# Replacements in an antibody Fv against bleomycin resistance protein

The starting design is an antibody Fv modelled against a bleomycin resistance protein from Chloroflexota, where it sits mainly on the target's β-strands.

Target sequence: MLIEQGRQAALTSIAPRFTVGDLEQALTFYEQLGFVATYQDEGFAIIERDGIDLHLNPSEELPKRHSVCWIGVTNIEALYQEYLPTNAISSPLVAQSWGLKEFSIRDPFRNLILFAESISEEEASAEEGA

Starting design: VH: QVQLQESGPGLVKPSETLSLTCTVSGFLRANDHYHWVRQAPGKGLEWLGVIVQLDKTGYNTPFTSRLTISVDTSKNQFSLKLSSVTAADTAVYYCARRNSKDPDHWGQGTLVTVSS VL: EIVLTQSPDFQSVTPKEKVTITCRASQSVSSALHWYQQKPDQSPKLLIKHASTLESGIPSRFSGSGSGTDFTLTINSLEAEDAATYYCQQIKTSQYTFGQGTKLEIK

Modelled complex:
Amino acid sequence: MLIEQGRQAALTSIAPRFTVGDLEQALTFYEQLGFVATYQDEGFAIIERDGIDLHLNPSEELPKRHSVCWIGVTNIEALYQEYLPTNAISSPLVAQSWGLKEFSIRDPFRNLILFAESISEEEASAEEGA
Amino acid sequence: QVQLQESGPGLVKPSETLSLTCTVSGFLRANDHYHWVRQAPGKGLEWLGVIVQLDKTGYNTPFTSRLTISVDTSKNQFSLKLSSVTAADTAVYYCARRNSKDPDHWGQGTLVTVSS
Amino acid sequence: EIVLTQSPDFQSVTPKEKVTITCRASQSVSSALHWYQQKPDQSPKLLIKHASTLESGIPSRFSGSGSGTDFTLTINSLEAEDAATYYCQQIKTSQYTFGQGTKLEIK
């Protein structure tokens, strides 16, 4: 074992940062999706759900290209049902040929979140038998 | 497994500044939220303020003019300064870390008495 | 400003009883409410997060319910070790206010 080893660097967290045109409108939208604001001032907010943090940055000028992030989910069918009445869903829940079942939401500022879960061996076996 | 420990003077004279430091085992992390909470003897918990992203602060409204929370990432510490103290500021002061994944972690608390 | 009012302020209880503590918010906090336990001379301990999610390591006799303005902490079959003060805290706004506390003592 090396004697003078310093502490090894580690990545400890990640938070996608979305540009929004109106912070209060964004907070209202994400609240209906189960996110809770854990910090807010006039120029910034942090929202969270289930250990996932997002940042919201208000701007009068939205980016030309929308931001996208991907979030892994457990029990994606339950999440999809939870989100149906919110009218936030941009793409319906479908099983993809690459082994994921996915759906997406889009906020009022064109930011996109893809939610996905791996298709289990049990689910794959049931699909084949059906 | 994260540990927090408050330190600072236990006695502060009226009108002076109460200054406390919280030392965090391991690194201060940007996605962790670092809070100060106090409890006057025999009273309930009173939230004082938070620092997030290691640089953005939010303070309980009555304390906005007197309270400063800051960090020293090189020492893995965050600090509280409360100016113009009176006997009403006598309390046990707690530091705490909150994030979206782990249980809250709290220090043991340190009593600060404001007395002549 | 959101004010949290707990009920009761104090309750003397017998082991094995079901105990209910309430927290009322002056305006909606959705489900953004935590419950803490504080035993004498100890730091607060998180019991319930987001109104109803039991924190890891907390006995299943504790549960939380409610949303909006009315919240309940329930202890099914009280144990002697549950003698403590219980606080609700709202996290809906960046003013992370606590309720005034509910003290439970064992008869």

Numbering runs sequentially along each chain, not by an antibody scheme. VH H33, V52, Q53 and K56 rest against target T38, Y39, I46 and F44, respectively, while VH S100 and K101 meet the loop at target G51. VL S30, H50 and Y96 hydrogen-bond to target E31, E48 and the T38 backbone.

Every structure and outcome here reflects a computed view of the interface rather than a laboratory measurement. Each design is built on and compared with the template, the best design so far.

## CDR-L3 and the target's helical edge

VL K92R is predicted to stabilize the complex greatly. The lysine has no consistent partner, whereas the arginine lies against target E31 and forms a salt bridge with it. Both are positive, so the gain probably comes from arginine's reach and its broad guanidinium group, which pairs well with a carboxylate. This design becomes the template.

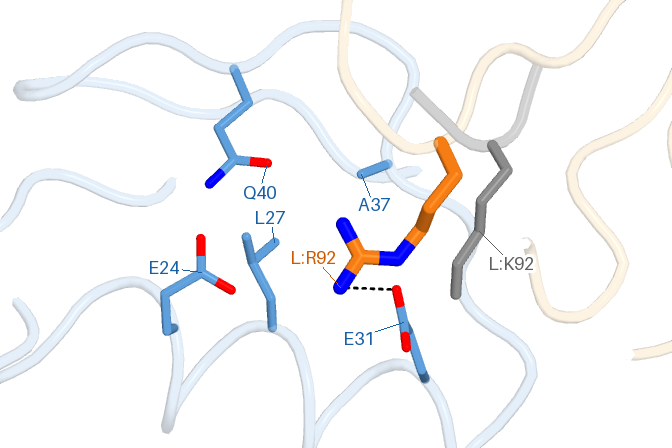
VL K92R near target E24, L27, E31 and Q40, with the old side chain in gray, the new one in orange and target residues in blue. Throughout, dashed lines are the polar contacts of just the one model drawn; the text follows the consensus of the predictions, so the two can differ.

## The VH loops and VL Y96 on the strands

VH K56R leaves predicted affinity about the same. The arginine keeps the lysine's contact with target F44, reaches target Y39 and forms a salt bridge with target D41. These additions bring no evident benefit, and the template keeps lysine.

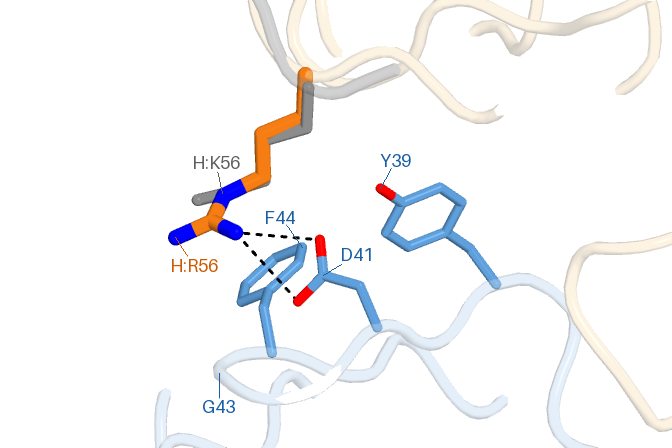
VH K56R beside target Y39, D41 and F44.

Together, VH F27M and VH S100M are predicted to diminish binding sharply. In the template, VH F27 touches target R7, and VH S100 fits against target E48 and G51 while hydrogen-bonding to target D53. With both methionines, the Fv cannot be placed reliably. Losing the small polar serine may be responsible, but so may losing the aromatic ring. Neither replacement is kept.

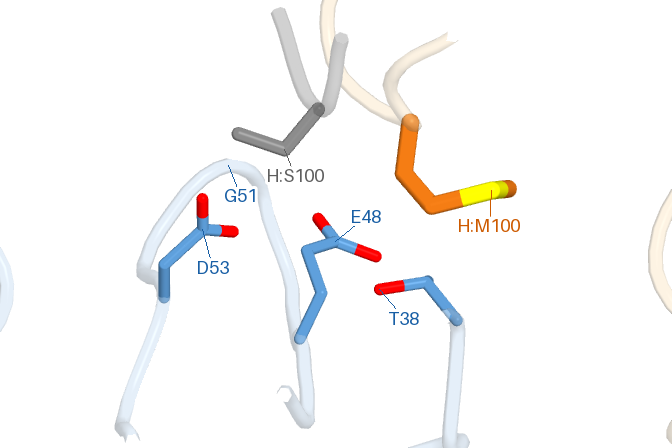
VH S100M among target T38, E48, G51 and D53.

With VH N31S and VH Q53D, predicted affinity is much lower. VH N31 in the template contacts target S13 and hydrogen-bonds to target D53, while VH Q53 leans on target F44. The new design has no dependable binding geometry. Serine may be too short for that hydrogen bond, and aspartate may suit this acidic face poorly, but the effects cannot be separated. The template stands.

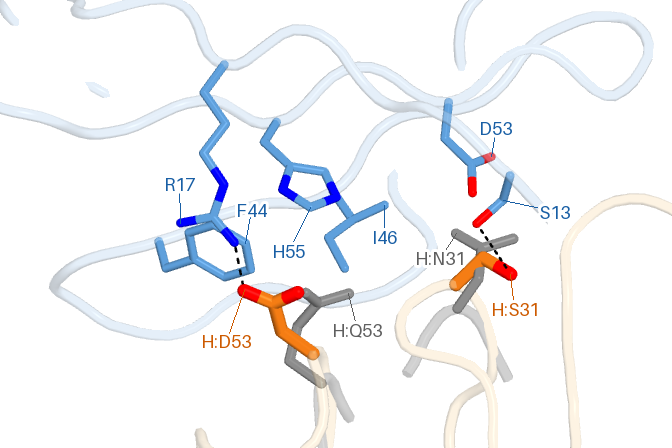
VH Q53D and VH N31S with target S13, R17, F44 and D53.

Combining VH K56W with VL Y96I is predicted to destabilize the complex severely. It removes both the lysine lying on target F44 and the tyrosine that covers target T38 and bonds to its backbone. The resulting model is too uncertain to show new contacts or single out either replacement, and both are dropped.

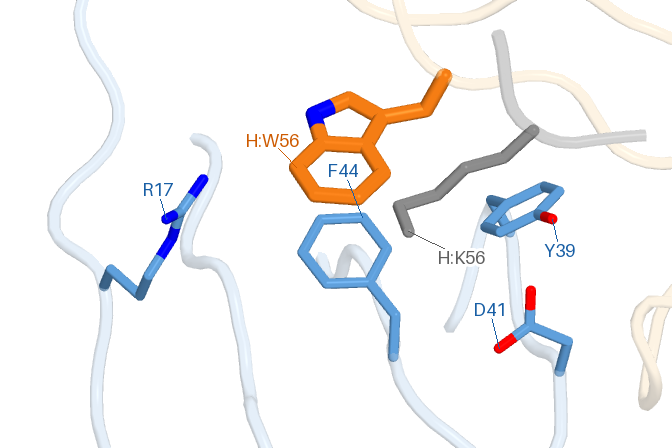
VH K56W near target R17, Y39, D41 and F44.

VL Y96D, made alone, gives far lower predicted affinity, again without a trustworthy placement. Aspartate lacks the ring that lies on target T38 and cannot reach as far as the tyrosine hydroxyl. This suggests that losing tyrosine could also account for the preceding result, though it does not clear the tryptophan. VL Y96 stays.

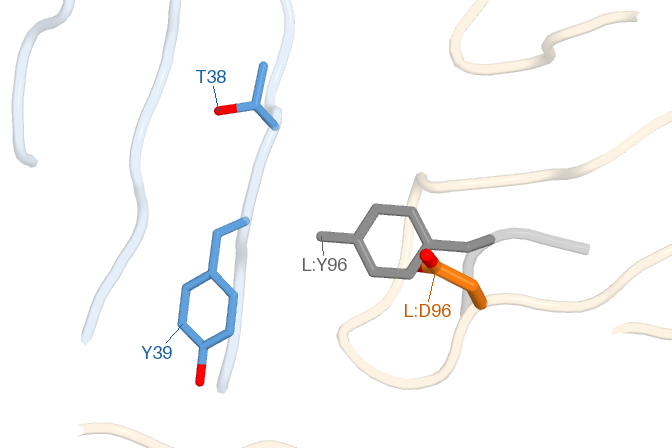
VL Y96D next to target T38 and Y39.

## The VL loops near target E31 and A37

VL S30A makes no appreciable difference to predicted binding. In the current template the serine only grazes target E31, and alanine does likewise. The hydroxyl therefore appears dispensable, and the template is unchanged.

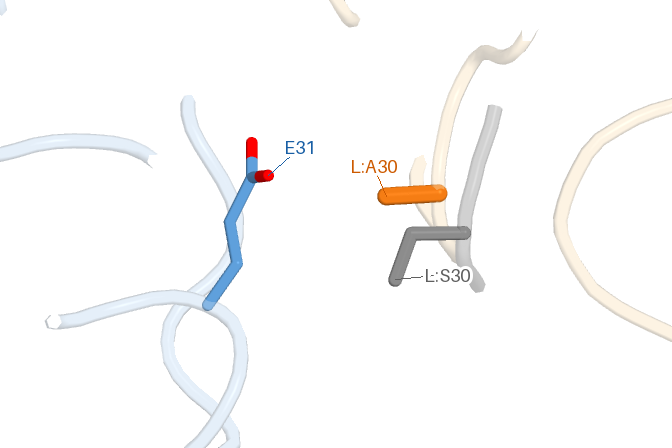
VL S30A opposite target E31.

VL T93G is predicted to boost binding. Threonine makes no lasting contact, whereas the glycine backbone hydrogen-bonds to the backbone of target A37. Removing a β-branched side chain plausibly lets the loop settle against the strand. The replacement joins VL K92R in the template.

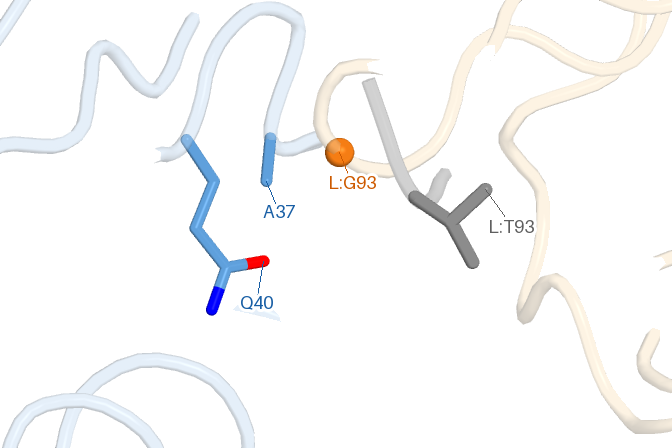
VL T93G alongside target A37 and Q40.

## CDR-H3 and CDR-L3

VH S100N is predicted to destabilize the complex markedly. Asparagine still touches target G51 and hydrogen-bonds to target D53, and it bonds to the G51 backbone, but it lacks serine's contact with target E48. Elsewhere, VH K101 stops resting on target G51, and VL H50 loses both its packing and its hydrogen bond with target E48. The larger amide seems to push its neighbours out of position, so serine is retained.

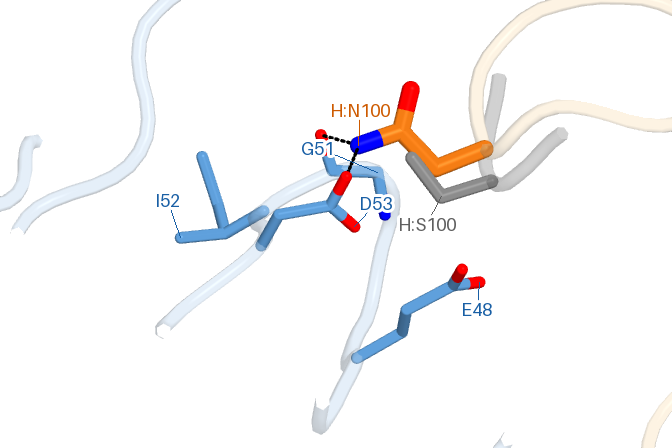
VH S100N with target E48, G51, I52 and D53.

Predicted affinity after VL I91L is essentially unchanged. Isoleucine sits against target V36, while leucine only brushes target A37 and T38, and VL S30 gains contact with target E31. The shifts may offset each other, or the contact with target V36 may matter little. Leucine is not carried forward.

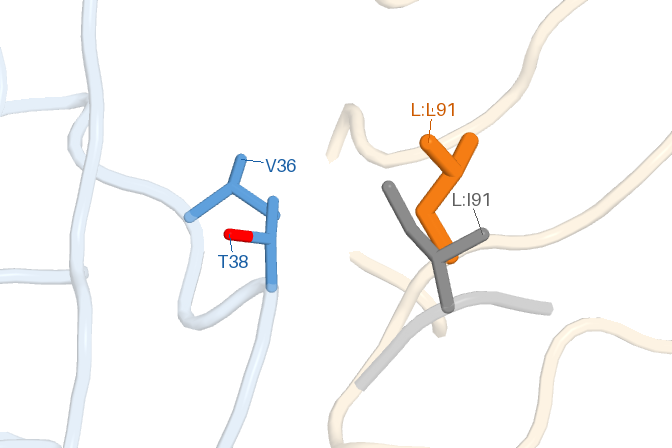
VL I91L beside target V36 and T38.

VH R98Y is predicted to diminish binding. The arginine has no steady partner in this template, while tyrosine packs against target E48 and hydrogen-bonds to it, so the contacts do not explain the decline. One possibility is the loss of positive charge near an acidic patch. The template keeps arginine.

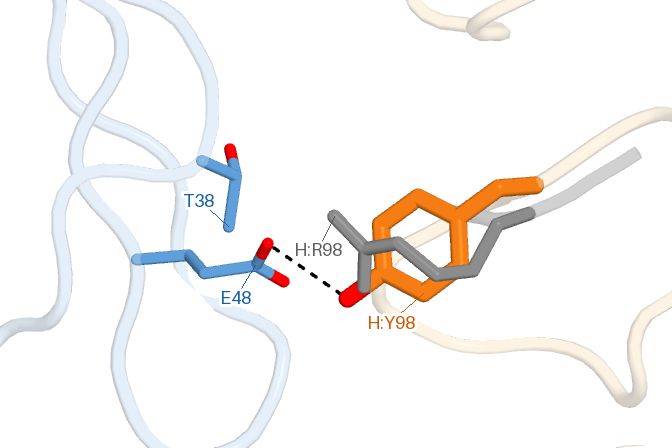
VH R98Y near target T38 and E48.

VL G93K is predicted to leave the complex about as stable as before. The backbone hydrogen bond to target A37 gives way to a salt bridge with target E24, apparently an even trade. Glycine stays, but is evidently not essential. Both it and lysine lack the β-branch of the original threonine, which may be what matters.

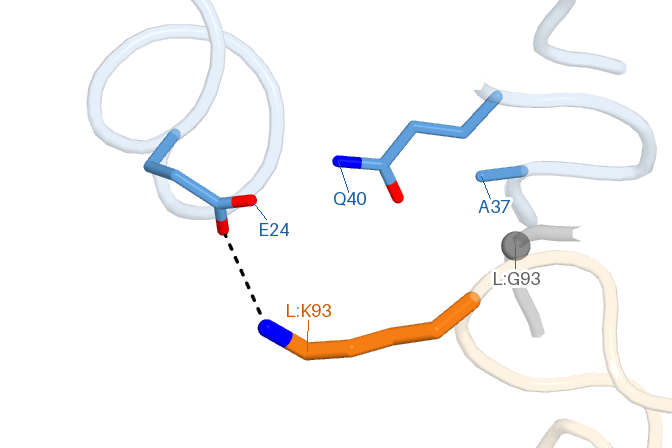
VL G93K with target E24, A37 and Q40.

With VH S100T, predicted affinity is much lower. Threonine preserves the contacts with target E48 and G51 and the hydrogen bond to target D53, and now also presses against that aspartate. Farther away, VL I91 parts from target V36. These modest changes hardly explain so large a drop, although crowding by the added methyl would fit the asparagine and methionine designs too. Serine remains.

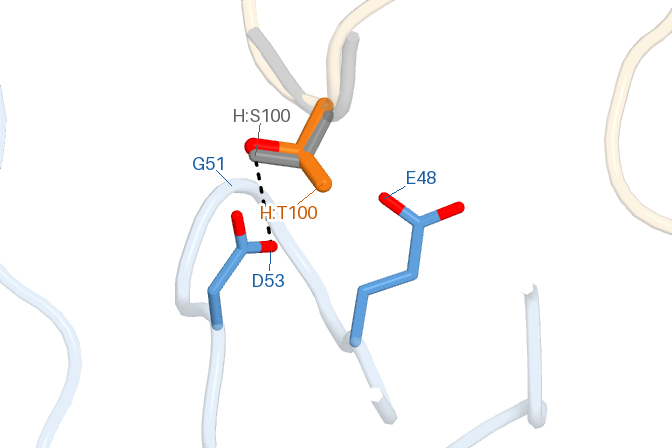
VH S100T among target E48, G51 and D53.

## CDR-H1 and the VL loops around target V36

VH R29Y has little effect on predicted affinity. Arginine skims target T12, and tyrosine makes fuller contact with it, while VL I91 loses touch with target V36. The extra packing yields no net advantage, and the template is retained.

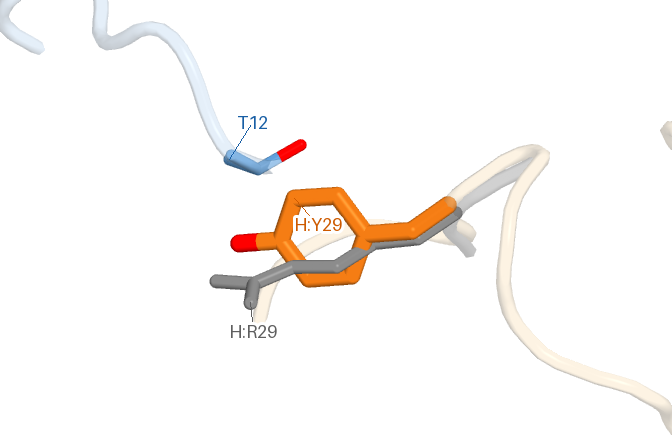
VH R29Y next to target T12.

VL S31L and VL I91S together are predicted to stabilize the complex. At VL 31, leucine meets target V36 as lightly as serine does. At VL 91, serine exchanges isoleucine's contact with target V36 for a hydrogen bond to the target A37 backbone.

The wider interface also shifts. VH H33, VH V50 and VL S30 gain contacts with target I46, Y39 and E31, respectively. Meanwhile VH K56 leaves target Y39, and VL G93 and S94 lose their hydrogen bonds to the backbone at target A37 and Q40. A smaller residue at VL 91 may let the Fv reseat, but neither replacement is tested alone, so the credit belongs to the pair. Both enter the template.

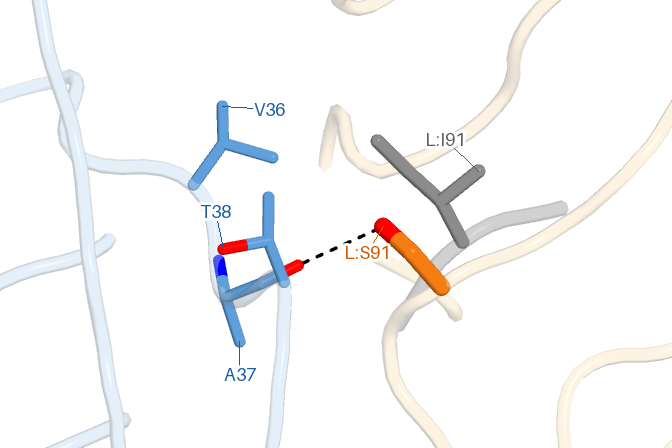
VL I91S beside target V36, A37 and T38.

## The whole interface

The best design overall carries VL S31L, I91S, K92R and T93G, with VH unchanged. Its predicted affinity is far higher than that of the starting design, and its interface is modelled with confidence.

Final design: VH: QVQLQESGPGLVKPSETLSLTCTVSGFLRANDHYHWVRQAPGKGLEWLGVIVQLDKTGYNTPFTSRLTISVDTSKNQFSLKLSSVTAADTAVYYCARRNSKDPDHWGQGTLVTVSS VL: EIVLTQSPDFQSVTPKEKVTITCRASQSVSLALHWYQQKPDQSPKLLIKHASTLESGIPSRFSGSGSGTDFTLTINSLEAEDAATYYCQQSRGSQYTFGQGTKLEIK

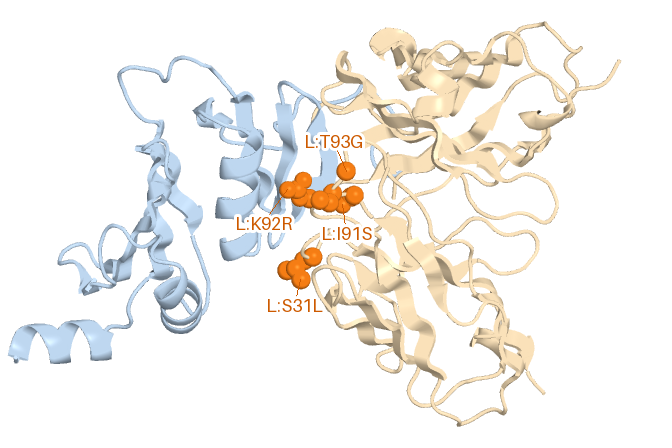
The final complex, with the target in pale blue, the binder in pale orange and side chains that differ from the start as orange spheres.

The predictions favor a binder that meets this target's acidic residues with well-placed positive charges and its exposed backbone with hydrogen bonds. Arginine is preferred to lysine at VL 92, where it finally bridges target E24 and E31, rests on target L27 and bonds to target Q40. Arginine is also preferred to tyrosine at VH 98, and pairs with target E48 in the final model. On the strands, the clearest preferences are a small serine at VH 100, beside target E48, G51 and D53, and tyrosine at VL 96, over target T38.

Near target A37, the models favor glycine or lysine over threonine at VL 93, and serine at VL 91 when accompanied by leucine at VL 31. VH F27, N31 and Q53 are sensible to keep, though the evidence comes only from paired replacements. VH 29 and VL 30 tolerate the alternatives tried, and VH 56 accepts either basic residue tested.

The predictions argue against enlarging VH 100, even by a methyl group, and against giving up the VL 96 tyrosine. They also argue against judging a replacement by its new contacts alone, since an added salt bridge or hydrogen bond can come with unchanged or lower predicted affinity.